The target is RusA, a prophage-encoded Holliday junction resolvase: MNEVKIIIFDIPPSNNKYMGNSHSFHEYRVEKQKWEWLVRSAIKKRPNRPFKKAEVIIEYFFGDRKRRDPDNYSGKFLLDGLTKCGILEDDSFENIQLNLKGNYDKKNPRTEITVKEVN

The starting binder is a 124-residue nanobody: DVQLVESGGGLVQPGGSLRLSCAASGFTSSLNIQGWFRQAPGKEREFIGAIVIVIGKAYYAVSEKGRFTISRDNSKNTLYLQMNSLRPEDTAVYYCAANTVVLLSNNAGLWNYWGQGTLVTVSS

The site centres on the target's N-terminal strand, Glu3 to Ile7, with which the nanobody's CDR3 pairs through backbone hydrogen bonds. CDR3 also reaches the end of a target helix and the basic loop after it, Ser41 to Pro47, while CDR2 lies against target Phe9, Arg110 and Glu112. Numbering is sequential along each chain and follows no antibody scheme. Every structure and binding outcome here is computed, and none is measured. Each design is compared with the reference, the best sequence so far, initially the starting binder.

N106W replaces a CDR3 asparagine that hydrogen-bonds to the backbone of target Met1 and Glu3 and rests against Asn2 and Glu3. Relative to the reference, it is predicted to be strongly detrimental to binding. The model cannot place the nanobody reliably, perhaps because an indole cannot reproduce the small amide's hydrogen bonds.

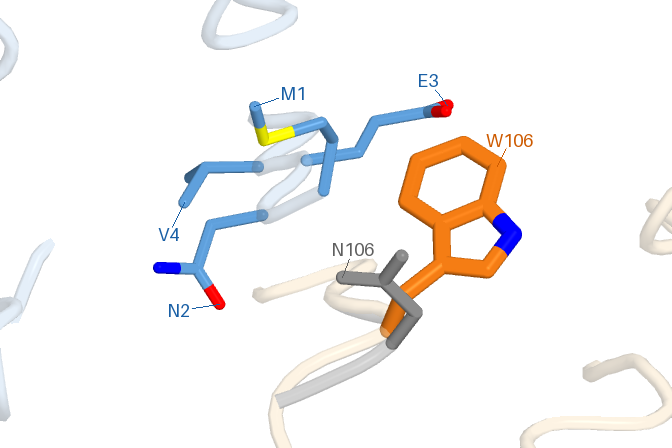
N106W on the reference pose near target Met1 to Val4, with the old side chain gray, the new one orange and target residues blue. In every panel, a dashed line is a polar contact in that particular model; some don't hold up in repeat predictions, and the text doesn't count them.

N106L exchanges the same backbone-binding amide for a side chain of similar size. The prediction is highly unfavorable for binding, again without a dependable pose. Since leucine fares like tryptophan, lost polarity is a likelier explanation than bulk alone.

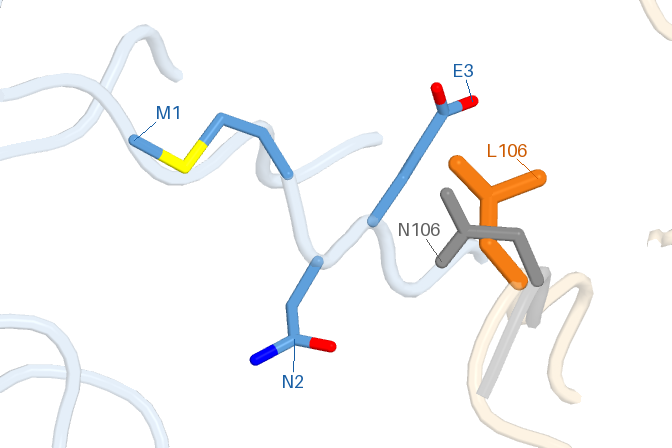
N106L on the reference pose, with target Met1, Asn2 and Glu3.

S105F alters the neighbouring binder serine, which hydrogen-bonds to the backbone of target Glu3 and sits against Val4. The design is expected to be a far poorer binder than the reference. No convincing complex emerges; phenylalanine lacks the hydroxyl and may also crowd the strand.

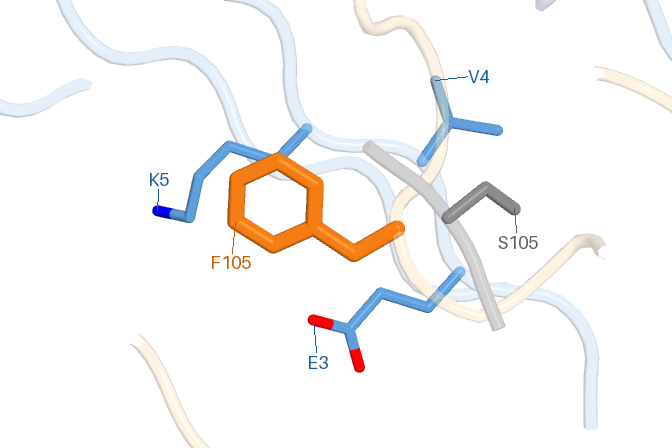
S105F on the reference pose, with target Glu3, Val4 and Lys5.

S105Q puts a longer polar side chain in place of that serine beside target Glu3 and Val4. The model suggests a severe cost to binding and leaves the pose uncertain. Glutamine can donate a hydrogen bond, but its amide probably lies too far out to replace the hydroxyl.

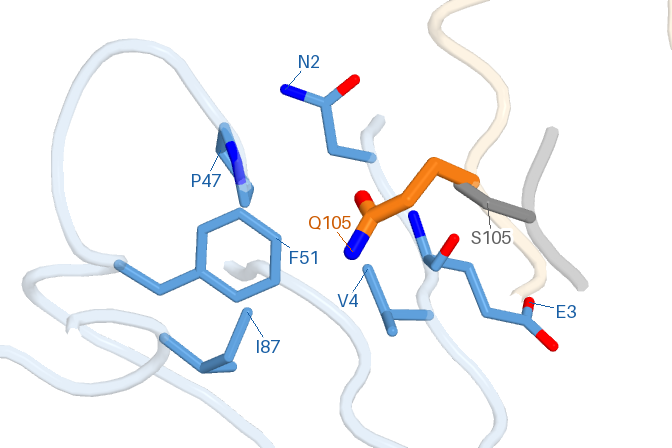
S105Q on the reference pose, with target Asn2 to Val4, Pro47, Phe51 and Ile87.

V101D introduces a charge where a CDR3 valine leans on target Ala42 and Lys44. It is computed to be very unfavorable for binding. Although the lysine is a potential partner, no reliable pose results, which suggests that this spot needs nonpolar contact and cannot repay the cost of desolvating a carboxylate.

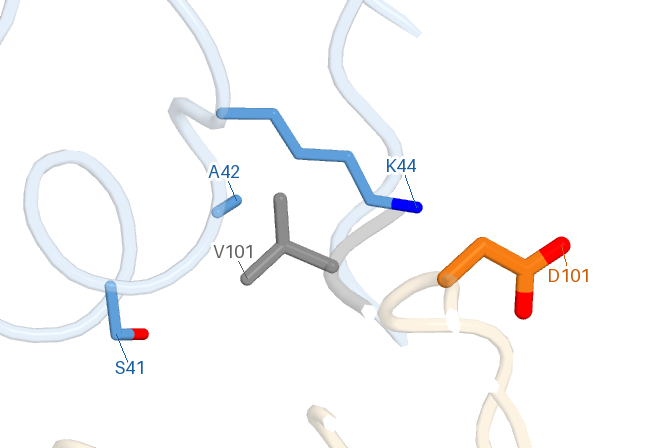
V101D beside target Ser41, Ala42 and Lys44.

Y59H changes the CDR2 tyrosine that lies across target Lys5, Ile7 and Glu112 and hydrogen-bonds to that glutamate. This gives a predicted binder much poorer than the reference, with no settled placement. The smaller ring presumably cannot both cover the strand and reach the carboxylate.

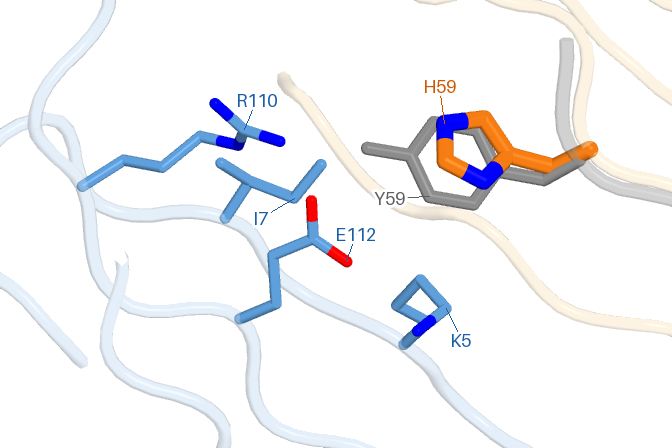
Y59H on the reference pose, with target Lys5, Ile7, Arg110 and Glu112.

L103I swaps in an isomer of the CDR3 leucine nestled among target Val4, Ile6 and Ile43. Against the reference, it is modelled as strongly detrimental to binding. The isoleucine still meets Val4 and Ile43 but loses Ile6. Branching closer to the backbone seems to fit this hydrophobic patch less well.

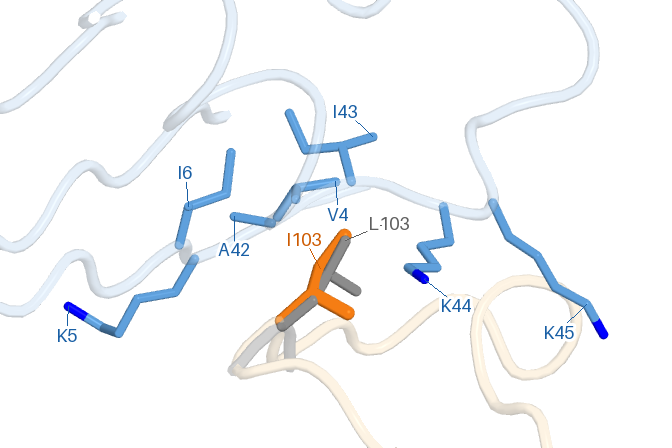
L103I among target Val4 to Ile6 and Ala42 to Lys45.

N112D acidifies a CDR3 asparagine that only grazes target Lys44 and Lys45. The substitution is predicted to be favorable for binding, and the design becomes the reference. Binder Asp112 forms a salt bridge with target Lys45, so the gain plausibly comes from complementing the basic loop with almost no change in shape.

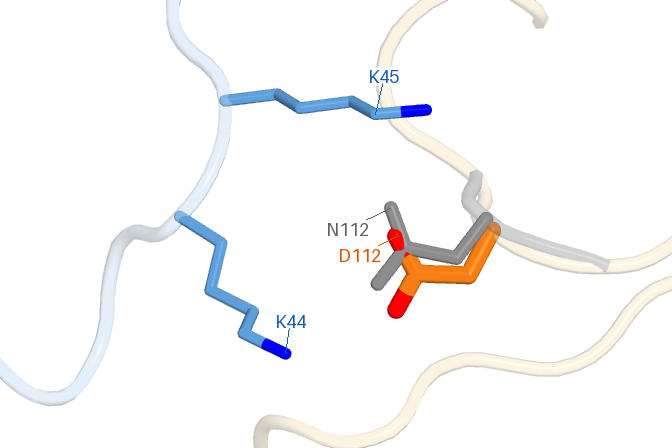
N112D beside target Lys44 and Lys45.

L104I changes a CDR3 residue that lies against target Lys5 and pairs with its backbone. The design is expected to bind better than the reference and takes its place, carrying N112D along. Both interactions with Lys5 persist, while binder Thr100 loses its hydrogen bond to target Lys44. The contacts do not explain the gain, though isoleucine's preference for strand conformations may help.

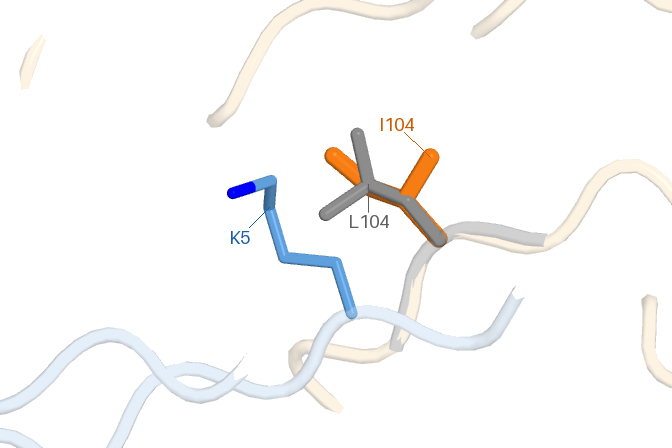
L104I beside target Lys5.

V54S puts a small polar residue where a CDR2 valine rests on target Phe9. Relative to the reference, it is predicted to benefit binding, and it is carried forward with N112D and L104I. The serine makes only glancing contact with Phe9, while elsewhere binder Asp112 now lies against target Lys44 and forms a salt bridge with it. The benefit may be indirect, since nothing local accounts for it.

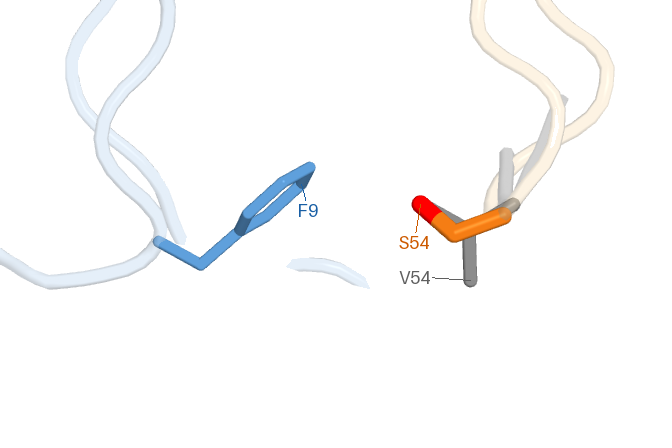
V54S beside target Phe9.

V101Y enlarges the binder valine that touches target Ala42 and Lys44. The computed effect on binding is highly unfavorable. Tyrosine keeps Lys44 but loses Ala42; binder Tyr59 also leaves target Ile7, and binder Asp112 loses its packing and salt bridge with Lys44. The ring probably displaces the nanobody, and together with V101D this argues for a compact nonpolar residue.

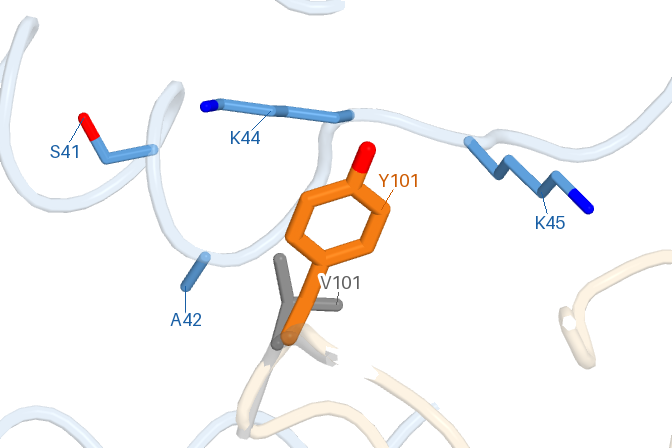
V101Y with target Ser41, Ala42, Lys44 and Lys45.

Y59R places a positive charge where the binder tyrosine spans target Lys5, Ile7 and Glu112. The predicted result is a far poorer binder than the reference, with no trustworthy pose. Arginine could in principle pair with the glutamate, but target Lys5 and Arg110 are close by. As with histidine, the likely problem is losing a broad ring tipped with a well-placed hydroxyl.

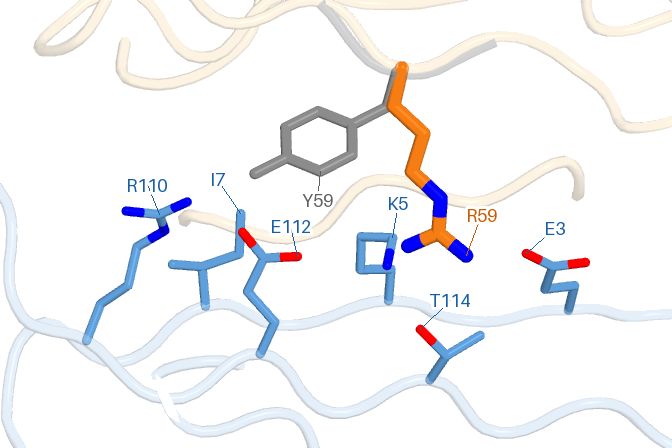
Y59R on the reference pose, with target residues including Lys5, Ile7, Arg110 and Glu112.

W111Y changes a CDR3 tryptophan whose backbone hydrogen-bonds to target Lys45. It is modelled as neutral for binding, so the reference keeps tryptophan. Tyrosine makes the same bond, as one might expect of an interaction that does not use the side chain.

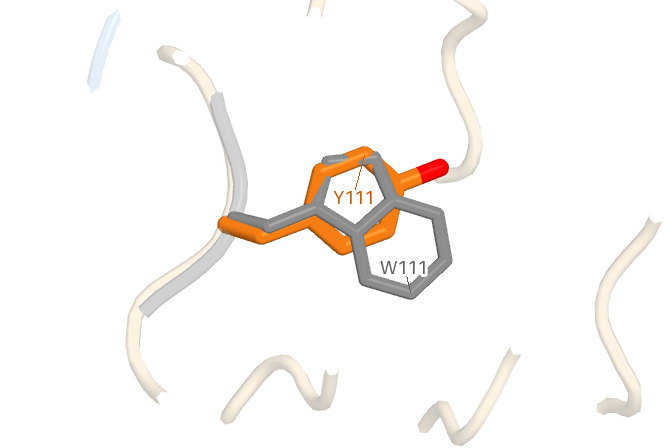
W111Y, with no target residue close enough to be drawn.

S105N substitutes a short amide for the binder serine that bonds to the backbone of target Glu3 and touches Val4. This is predicted to be very unfavorable for binding, and the model finds no secure pose. Even a modestly larger polar group appears unable to match the serine's geometry.

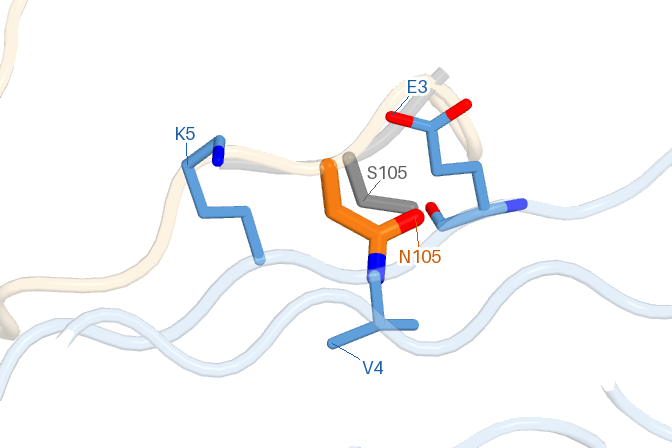
S105N on the reference pose, with target Glu3, Val4 and Lys5.

T100D adds an acid at a CDR3 threonine that now only brushes target Lys44. The design is expected to be a poorer binder than the reference. The aspartate does form a salt bridge with Lys44, but binder Val102 loses contact with target Phe9. Because binder Asp112 already engages that lysine, another acid may add too little to offset the lost packing.

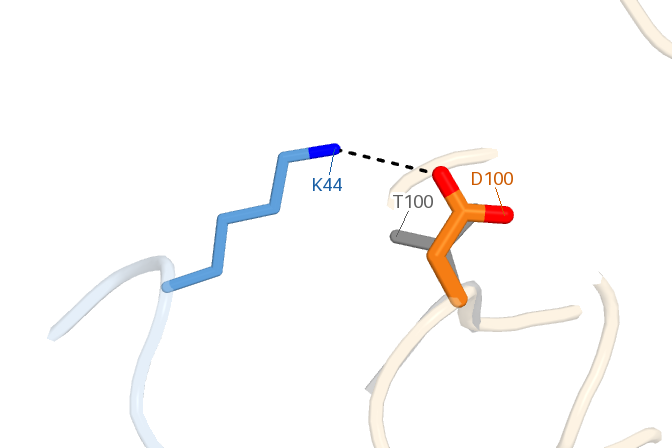
T100D beside target Lys44.

L103M brings an unbranched side chain to the binder leucine's place among target Val4, Ile6 and Ile43. Predicted binding is about level with the reference, which retains leucine. Methionine keeps all of these partners, probably because it can flex to reach Ile6, which isoleucine misses.

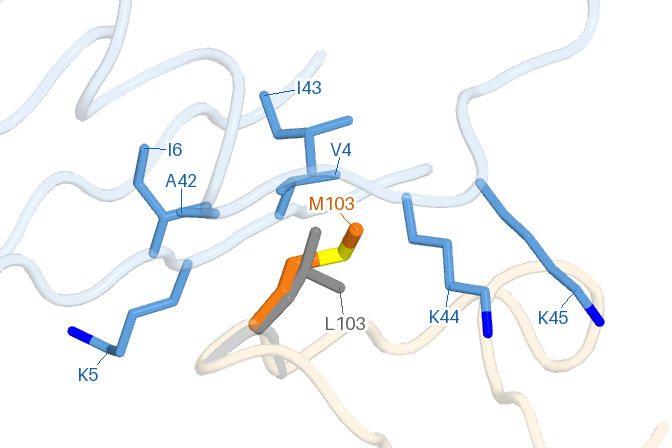
L103M among target Val4 to Ile6 and Ala42 to Lys45.

S105A removes the hydroxyl from the binder serine at target Glu3 and Val4. It is computed to be strongly unfavorable for binding, leaving no well-defined complex. Alanine is too small to crowd the site, so loss of the hydrogen bond to Glu3 is the simplest reading of all the substitutions here.

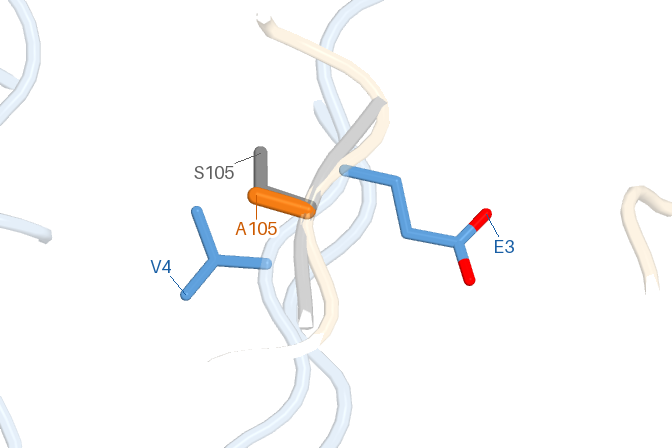
S105A on the reference pose, with target Glu3 and Val4.

N106R sets a long, charged side chain where the binder asparagine bonds to the backbone of target Met1 and Glu3. The model predicts a far poorer binder than the reference and cannot settle on a pose. Arginine has hydrogen-bond donors to spare, so, taken with tryptophan and leucine, it suggests that both the polarity and the short reach of asparagine matter.

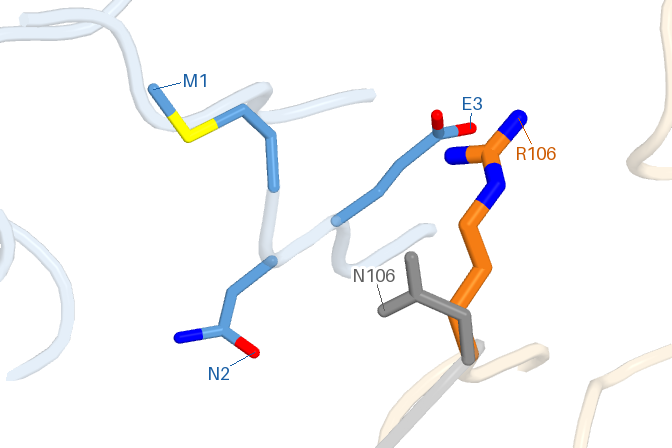
N106R on the reference pose, with target Met1, Asn2 and Glu3.

The best design of the series is V54S+L104I+N112D, which has a confidently modelled interface and ranks far above the start in predicted binding: DVQLVESGGGLVQPGGSLRLSCAASGFTSSLNIQGWFRQAPGKEREFIGAIVISIGKAYYAVSEKGRFTISRDNSKNTLYLQMNSLRPEDTAVYYCAANTVVLISNNAGLWDYWGQGTLVTVSS

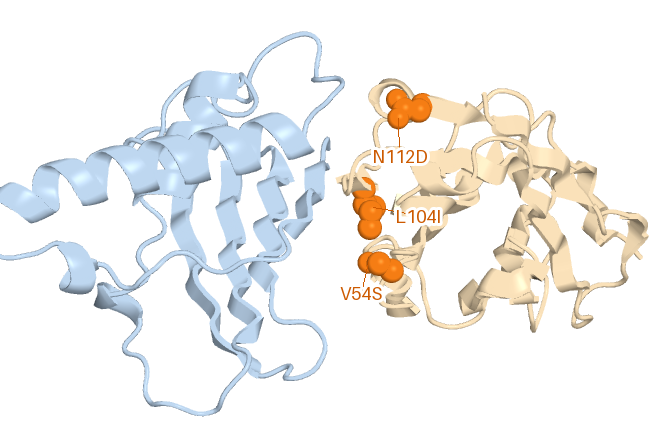
The final complex, with the target pale blue, the binder pale orange and the side chains that differ from the start as orange spheres.

Against RusA, the predictions favor a CDR3 that pairs with the N-terminal strand, with binder Val102 and Ile104 bonding to the backbone of target Ile7 and Lys5. Isoleucine is preferred to leucine at binder position 104, whereas 103 needs leucine or methionine, apparently to reach target Val4, Ile6 and Ile43 together. Binder Ser105 and Asn106 supply short polar side chains for the target's backbone and tolerate none of the replacements tried. Binder Tyr59 covers the strand and bonds to target Glu112, while a compact valine at binder 101 suits the end of the helix.

Around this core, the predictions favor aspartate at binder 112, which pairs with target Lys44 in the final model, and serine over valine at binder 54; position 111 accepts tryptophan or tyrosine. The changes to avoid in the binder are isoleucine at 103, an acid at 100 or 101, a large ring at 101, histidine or arginine at 59, and anything that disturbs the hydrogen bonds made by 105 and 106.